# Redesigning a minibinder against an AbiEi antitoxin domain

The target is a bacterial transcriptional regulator, an AbiEi antitoxin N-terminal domain-containing protein.

Target sequence: MNFTASSILPENLGLISYEEKNYSVNISAPERAFLECLHLAPEKLDLVECYQVMEALTTLRPKLLQSLLEQCGSIKVTRLFLYMADKAGHDWYKHLDQSKFDIGKGSRTITQGGVYVPEFQIIVPVELVTL

Starting binder: RNRRILLFLFIHLLYNILPPLIEELEEGGVSPDVIVEILVNVVKAFAESAGGYPDEDKAEKLVKKAYELIKGGVDEDEFFKKIRKFAKSQ

Predicted complex (target, then binder):
Amino acid sequence: MNFTASSILPENLGLISYEEKNYSVNISAPERAFLECLHLAPEKLDLVECYQVMEALTTLRPKLLQSLLEQCGSIKVTRLFLYMADKAGHDWYKHLDQSKFDIGKGSRTITQGGVYVPEFQIIVPVELVTL
Amino acid sequence: RNRRILLFLFIHLLYNILPPLIEELEEGGVSPDVIVEILVNVVKAFAESAGGYPDEDKAEKLVKKAYELIKGGVDEDEFFKKIRKFAKSQ
């Protein structure tokens, strides 16, 4: 199952080493993990659920987020992240320098038959917009 | 709340981290019980890093169910349907 999001993010950024006596694995820090989940949405993960998780992520590190988003290869993920972070209104969001992110041009249809959000130029489910 | 965060993090781990880790451990001859223990510890470490405090009993139940479904050979869509249903019943 090769649904990893490593193709949109730099290989070595936002990882945590988990170590046991006989094993060591690198896992995504919450900042990286959330972006990787947005990469799987909407096909594999529901956007409303992603947003509800975003609401709970009160302690994300803005410097790490800045580095990840500056190097993110997905316009979809970047726009979805910014939309959800702005909607949730977390303190860390206010520290992001959005002028450094590649948000592309034109509108992006995330969900067929959704509602247009002009500020982020995305089309997303009405259920997400009305939250 | 914490339940949604745990499920979400578990799904992320299942897509990105757990399948190659499971394959590597199985090739190394690690028993299923030990594999489950390792997976539970990875899920707990991830949840703690996100500022969550997972219910250890629910995390173990979710990991065991996921491992059972993977070994049972269900396809990806059926897997996520069943794991979400199982998580809600907990």
């Amino acid at each position: 199952m090769n649904f990893t999001a490593s193709s949109i993010l730099p290989e070595n950024l936002g990882l945590i080493s988990y170590e046991e006596k006989n094993y060591s694995v690198n896992i995504s820090a919450p900042e990286r993990a959330f972006l990787e989940c947005l990469h799987l949405a909407p096909e594999k993960l529901d956007l409303v659920e992603c947003y509800q998780v975003m609401e709970a992520l009160t302690t994300l590190r803005p410097k790490l987020l800045q580095s990840l988003l500056e190097q993110c290869g997905s316009i979809k993920v970047t726009r979805l992240f910014l939309y959800m972070a702005d909607k949730a209104g977390h303190d860390w969001y206010k520290h992001l320098d959005q002028s450094k992110f590649d948000i592309g041009k034109g509108s992006r249809t995330i969900t067929q038959g959704g509602v247009y959000v002009p500020e982020f130029q995305i089309i997303v489910p009405v259920e997400l917009v009305t939250l | 709340r914490n339940r949604r965060i745990l499920l979400f993090l578990f799904i992320h781990l299942l897509y990105n981290i757990l399948p190659p880790l499971i394959e590597e451990l199985e090739e190394g001859g690690v028993s299923p019980d030990v594999i489950v223990e390792i997976l539970v510890n990875v899920v707990k470490a991830f949840a703690e890093s996100a500022g969550g405090y997972p219910d250890e009993d629910k995390a173990e139940k979710l990991v065991k169910k996921a491992y059972e479904l993977i070994k049972g050979g269900v396809d990806e869509d059926e897997f996520f349907k069943k794991i979400r249903k199982f998580a809600k019943s907990q």

The 90-residue binder lays helix 1 across the target's helices, with F8 and H12 both against target C37. Helix 2 covers target Y18, Y23 and P30, while helix 4 forms salt bridges with target K44 and E49. All structures here are computed, as is every judgment of whether binding rises, falls or holds; nothing is measured.

Each variant is built on the running best, initially the starting design. Residues belong to the binder unless introduced as the target's.

## N41→P and S49→D

In helix 2, N41 rests on target Y18 and S49 on target P30. Relative to the running best, this variant is predicted to bind worse. No reliable binding arrangement emerges. Proline may distort the helix, and aspartate brings charge to a nonpolar contact.

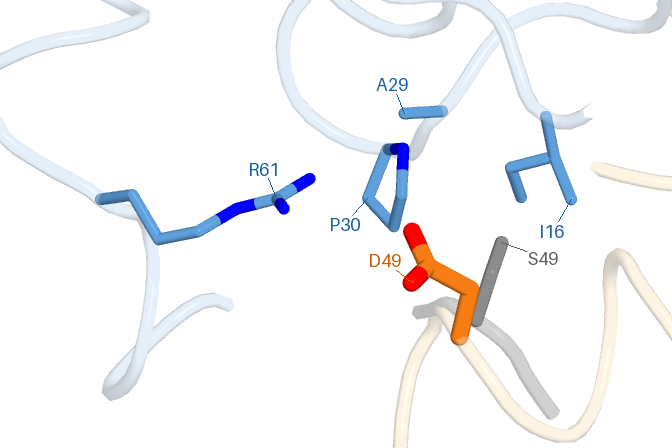
S49→D near target I16, P30 and R61, with the old side chain gray, the new one orange and target residues blue. Throughout, dashed lines are the polar contacts of just the one model drawn; the discussion ignores those that don't recur across predictions.

## V30→I, K44→I and F46→W

Loop residue V30 and helix 2 residue K44 have no lasting target contact, while F46 lies against target A33. The edited binder is expected to bind less avidly than the running best. Its placement is uncertain; tryptophan may be too bulky, but the edits cannot be separated.

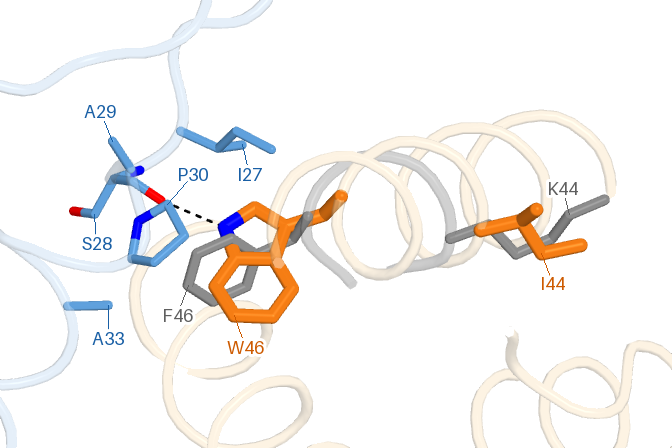
F46→W and K44→I, with target I27, P30 and A33.

## I5→L, L9→I and I38→K

Loop residue I5 meets target A56, L9 in helix 1 has no steady partner, and I38 in helix 2 meets target Y23. The combination is worth a look, because it improves predicted binding, and it becomes the running best.

K38 keeps the Y23 contact and adds a salt bridge to target E20, a plausible source of the gain: lysine offers both a hydrocarbon stem and a charged tip. L5 only grazes the target, and I9 remains unengaged.

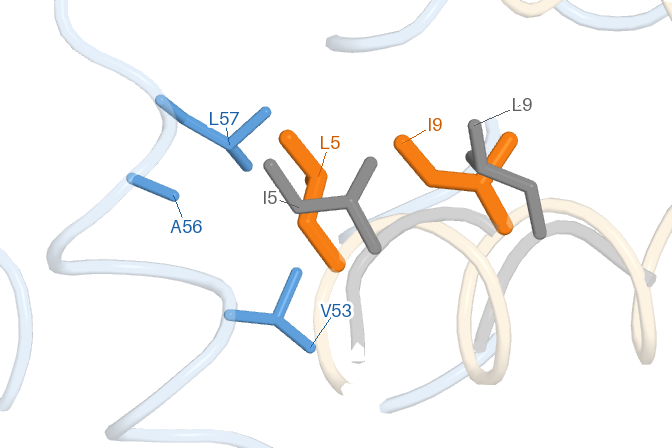
I5→L and L9→I, with target V53, A56 and L57.

## I9→R and E76→V

I9 still lacks a steady partner, while E76 in helix 4 pairs with target K44. In the modelled complex, this is a strongly affinity-reducing change. The binder finds no dependable position. Valine cannot form the salt bridge, and arginine may place charge near the hydrophobic center of the interface.

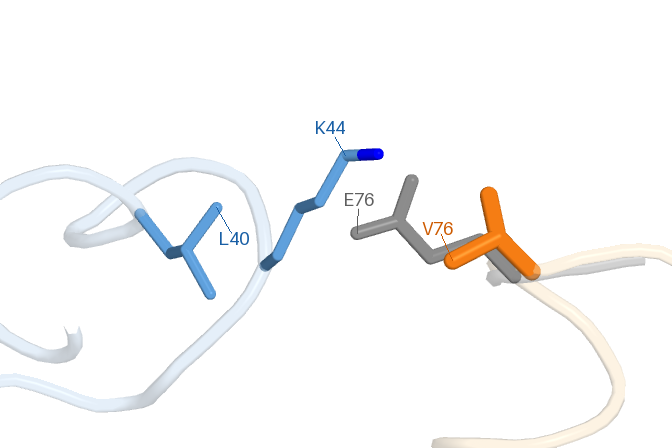
E76→V overlaid on the earlier pose, with target L40 and K44.

## R1→N, L5→M and F8→G

R1 is free of the target, L5 brushes it, and F8 covers target F34, C37 and V53. Relative to the running best, the variant is predicted to bind far worse. Its docking is unresolved. Glycine may leave that hydrophobic patch uncovered and loosen helix 1.

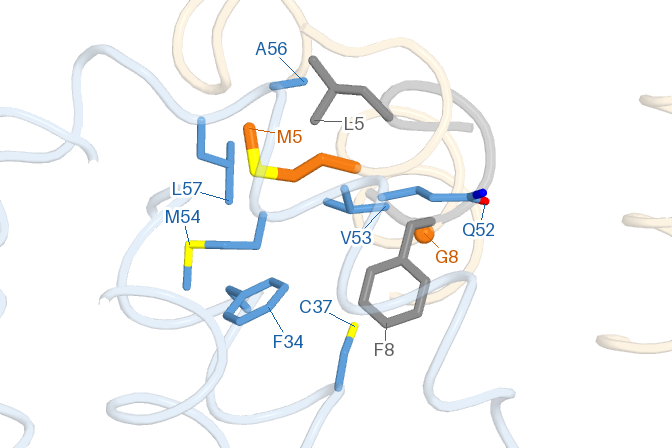
F8→G and L5→M overlaid on the earlier pose, with target F34, C37, V53 and A56.

## F8→P, H12→T and R84→K

F8 covers the same patch, H12 hydrogen-bonds to target S28 and E36, and R84 in helix 4 pairs with target E49. This binder is expected to bind more avidly, and it becomes the running best.

P8 settles against target L45, E49 and V53, T12 meets target E36, C37 and L40, and I9 now reaches target C37. K84 hydrogen-bonds to the backbone of target K44, although E76 loses its salt bridge. Smaller side chains may let helix 1 seat differently, and proline is often tolerated near a helix's start.

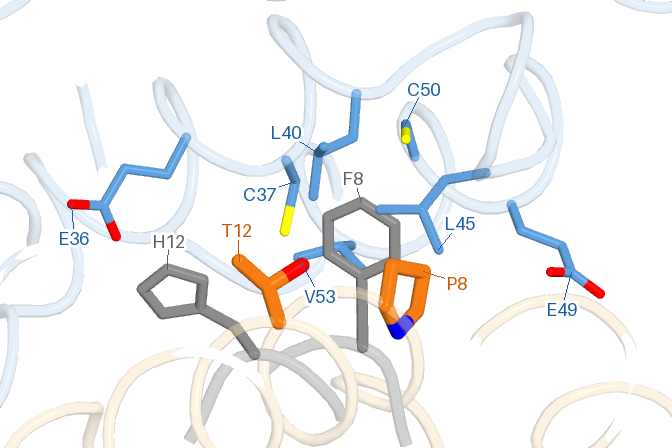
F8→P and H12→T, with target E36, C37, L40, L45 and V53.

## P20→Q, E23→D and V34→E

P20 in helix 1 leans on target M1 and F3; E23 and V34 make no regular contact. These edits merit attention, because they improve computed binding, and all are carried forward.

Q20 only skims target M1 and N2, but the unedited N16 gains hydrogen bonds to target T4, including its backbone. Removing a proline from within the helix may help align N16.

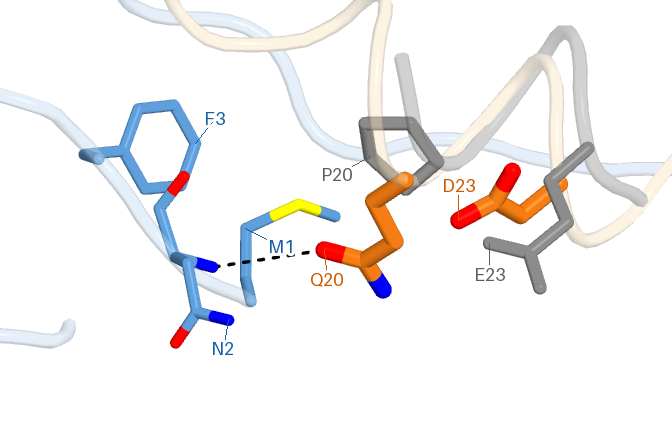
P20→Q and E23→D, with target M1, N2 and F3.

## R1→F and E76→Q

R1 has no partner, and E76 rests against target K44. The pair is predicted to be affinity-neutral and is not adopted. F1 finds no partner either, and Q76 preserves the contact. With the salt bridge already absent, the charge at position 76 appears dispensable here.

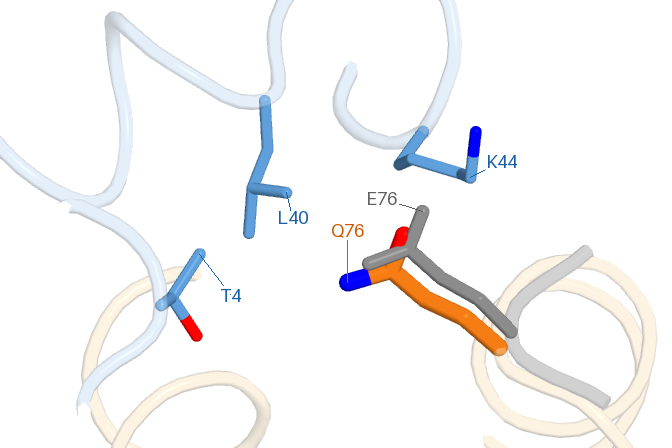
E76→Q, with target T4, L40 and K44.

## N41→M and S49→N

N41 lightly touches target Y18 and E20, and S49 sits on target P30. Relative to the running best, this variant is predicted to bind worse. M41 gains no firm contact, N49 shifts to target I16, and F46 loses its hold on target P30. Serine's small size may suit this spot.

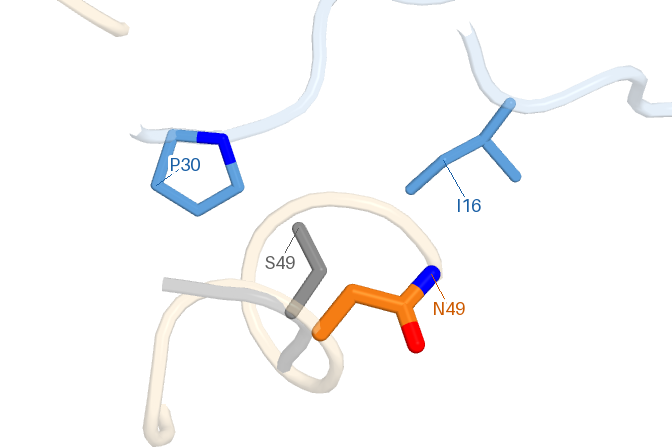
S49→N, with target I16 and P30.

## T12→I, N16→K and K38→V

T12 contacts target L40, N16 hydrogen-bonds to target T4, and K38 pairs with target E20. The edited binder is expected to bind much less avidly than the running best.

The hydrogen bonds and the E20 salt bridge disappear. I12 moves to target L45, and I9 loses target A33 and F34. Both lost polar contacts and disturbed packing could contribute.

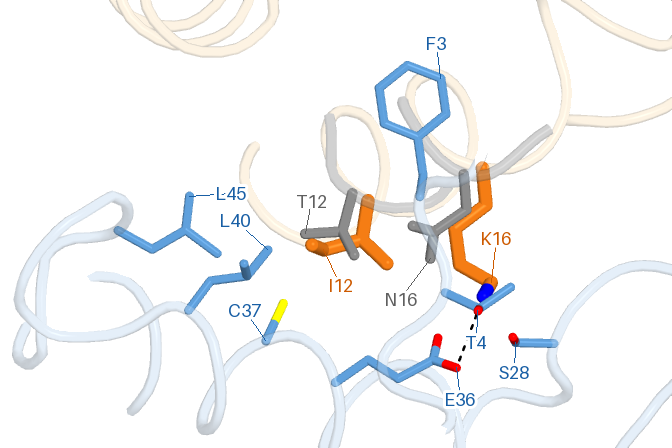
N16→K and T12→I, with target F3, T4, L40 and L45.

## P8→M, A45→I and A50→L

P8 meets target L45, E49 and V53; in helix 2, A45 meets target Y18 and A50 target P30. The set is instructive, because it severely impairs predicted binding.

M8 adds target C50 and L50 adds target L57, yet I9 loses target A33, F34 and C37. The larger side chains may prop the surfaces apart, gaining local contacts at the center's expense.

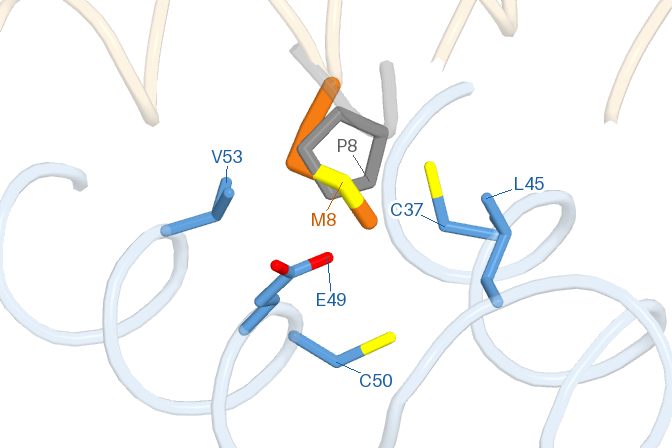
P8→M, with target L45, E49, C50 and V53.

## Y15→A, N16→M and F46→Y

Y15 grazes target T4, N16 hydrogen-bonds to it, and F46 covers target P30 and A33. For the modelled complex, this is an affinity-reducing change.

A15 and M16 meet target F3, but methionine cannot replace the hydrogen bonds. Y46 moves to target I27, while S49 and A50 leave target P30, suggesting that helix 2 is displaced.

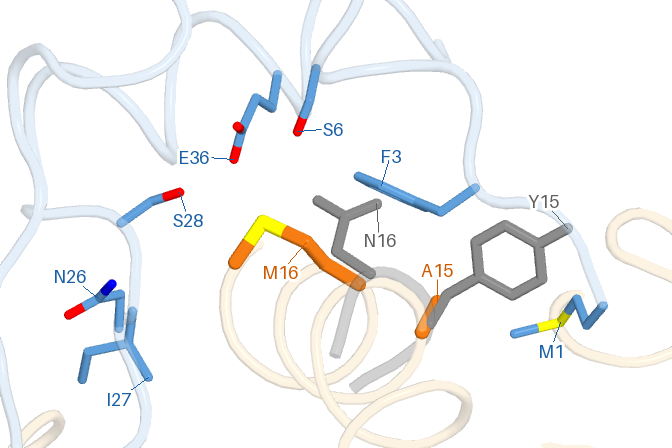
N16→M and Y15→A, with target F3, I27 and E36.

## Y15→L, A45→K and F46→R

Y15 brushes target T4, A45 faces target Y18, and F46 covers target P30 and A33. Relative to the running best, this variant is predicted to bind far worse. No trustworthy complex is obtained. Two long, charged side chains likely fit poorly against this largely nonpolar surface.

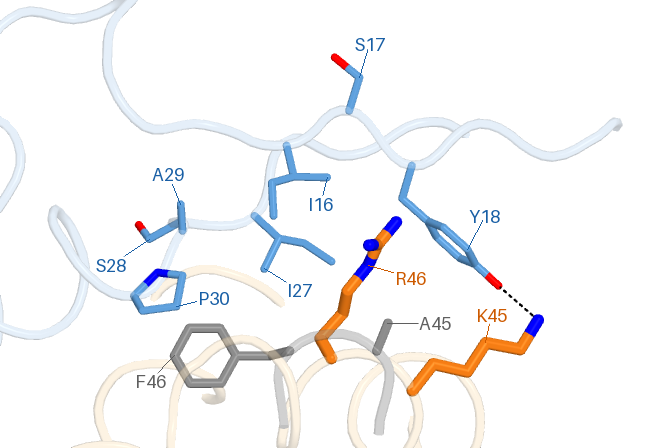
F46→R and A45→K, with target Y18, I27 and P30.

## L13→V and E37→R

L13 in helix 1 presses on target I27, while E37 in helix 2 has no steady partner. This binder is expected to bind more avidly, and it becomes the running best. V13 only brushes target I27 and A33, and R37 remains unengaged, so the contacts do not explain the gain.

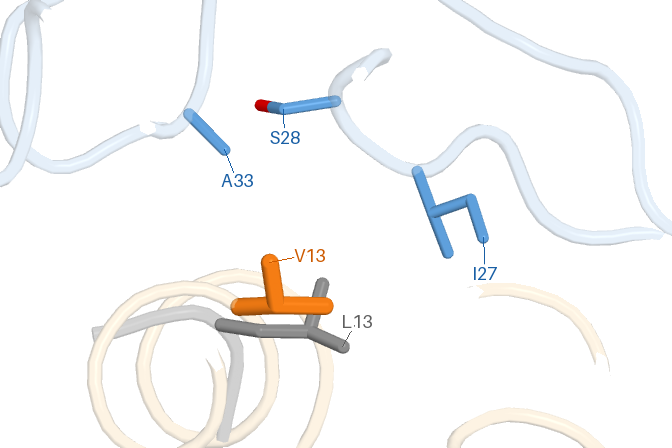
L13→V, with target I27, S28 and A33.

## I9→V and I11→L

I9 spans target A33, F34, C37 and V53, and I11 touches target L45. These conservative edits are worth a look, because they impair predicted binding.

V9 no longer reaches target A33, L11 disengages, and N16 loses its hydrogen bonds to target T4. Small changes in shape seem able to unsettle contacts farther along helix 1.

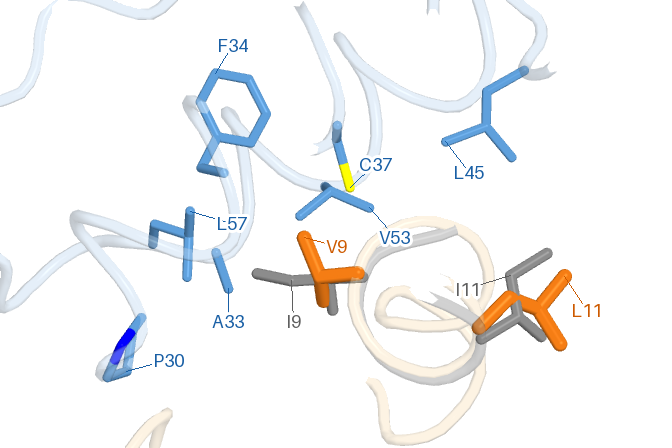
I9→V and I11→L, with target A33, F34, C37 and L45.

## I17→L and F80→Q

I17 in helix 1 lies on target V25 and I27; F80 in helix 4 covers target L40, K44 and L45. The computed effect is a large reduction in affinity.

L17 trades target V25 for F3, and Q80 retains only a glancing contact with target K44. Losing the aromatic cover over two leucines is a likely cost.

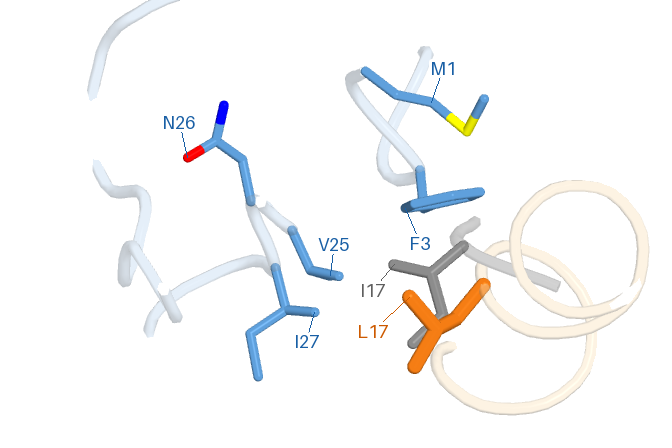
I17→L, with target F3, V25 and I27.

## L5→T and A50→V

L5 touches target Q52, and A50 target P30. This variant is predicted to bind better, and it becomes the running best.

T5 makes only light contact, while V50 keeps target P30 and adds L57. Leucine also reached L57, in a variant predicted to bind far worse, so either valine's smaller size or the accompanying edits may make the difference.

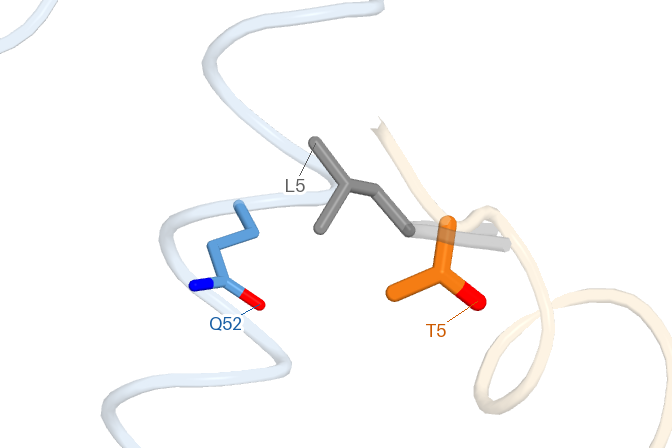
L5→T, with target Q52.

## I17→L and E24→L

I17 lies on target V25 and I27, and E24 in helix 1 has no regular partner. The edited binder is expected to bind less avidly than the running best.

L17 keeps both contacts and L24 reaches target Y23, but Q20 and N41 lose their hydrogen bonds to target M1 and E20, respectively. The added hydrophobic contact apparently does not compensate.

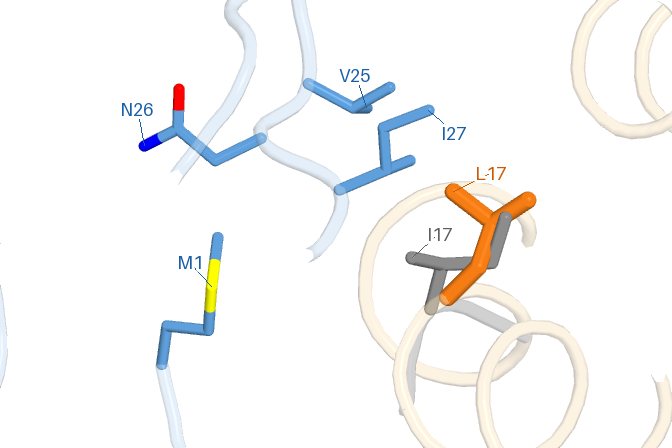
I17→L, with target V25 and I27.

## The resulting design

The overall best is the variant that introduces L5→T and A50→V. Its interface is confidently modelled, and it is predicted to bind far better than the starting design.

Final binder: RNRRTLLPIFITVLYNILPQLIDELEEGGVSPDEIVRKLVNVVKAFAESVGGYPDEDKAEKLVKKAYELIKGGVDEDEFFKKIKKFAKSQ

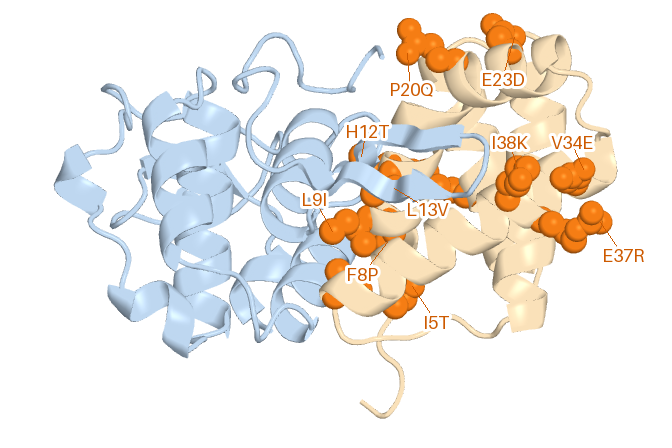
The final complex, with the target pale blue, the binder pale orange and side chains that differ from the start as orange spheres.

## What the predictions favor

Because the edits come in groups, these preferences are inferences. At the center, the predictions favor compact P8 and T12 flanking I9, which covers target A33, F34, C37 and V53. Around it, they favor hydrophobic I17 on target V25 and I27, F46 and V50 at target P30, and F80 over target L40 and L45, with small residues at positions 45 and 49.

At the edges, they favor matched polar groups: N16 hydrogen-bonding to target T4, K38 pairing with target E20, and K84 reaching the backbone of target K44.

They disfavor charge at positions 9, 45 and 46, proline within the body of a helix, loss of the N16 hydrogen bonds, and added bulk that gains one contact while disturbing the central packing.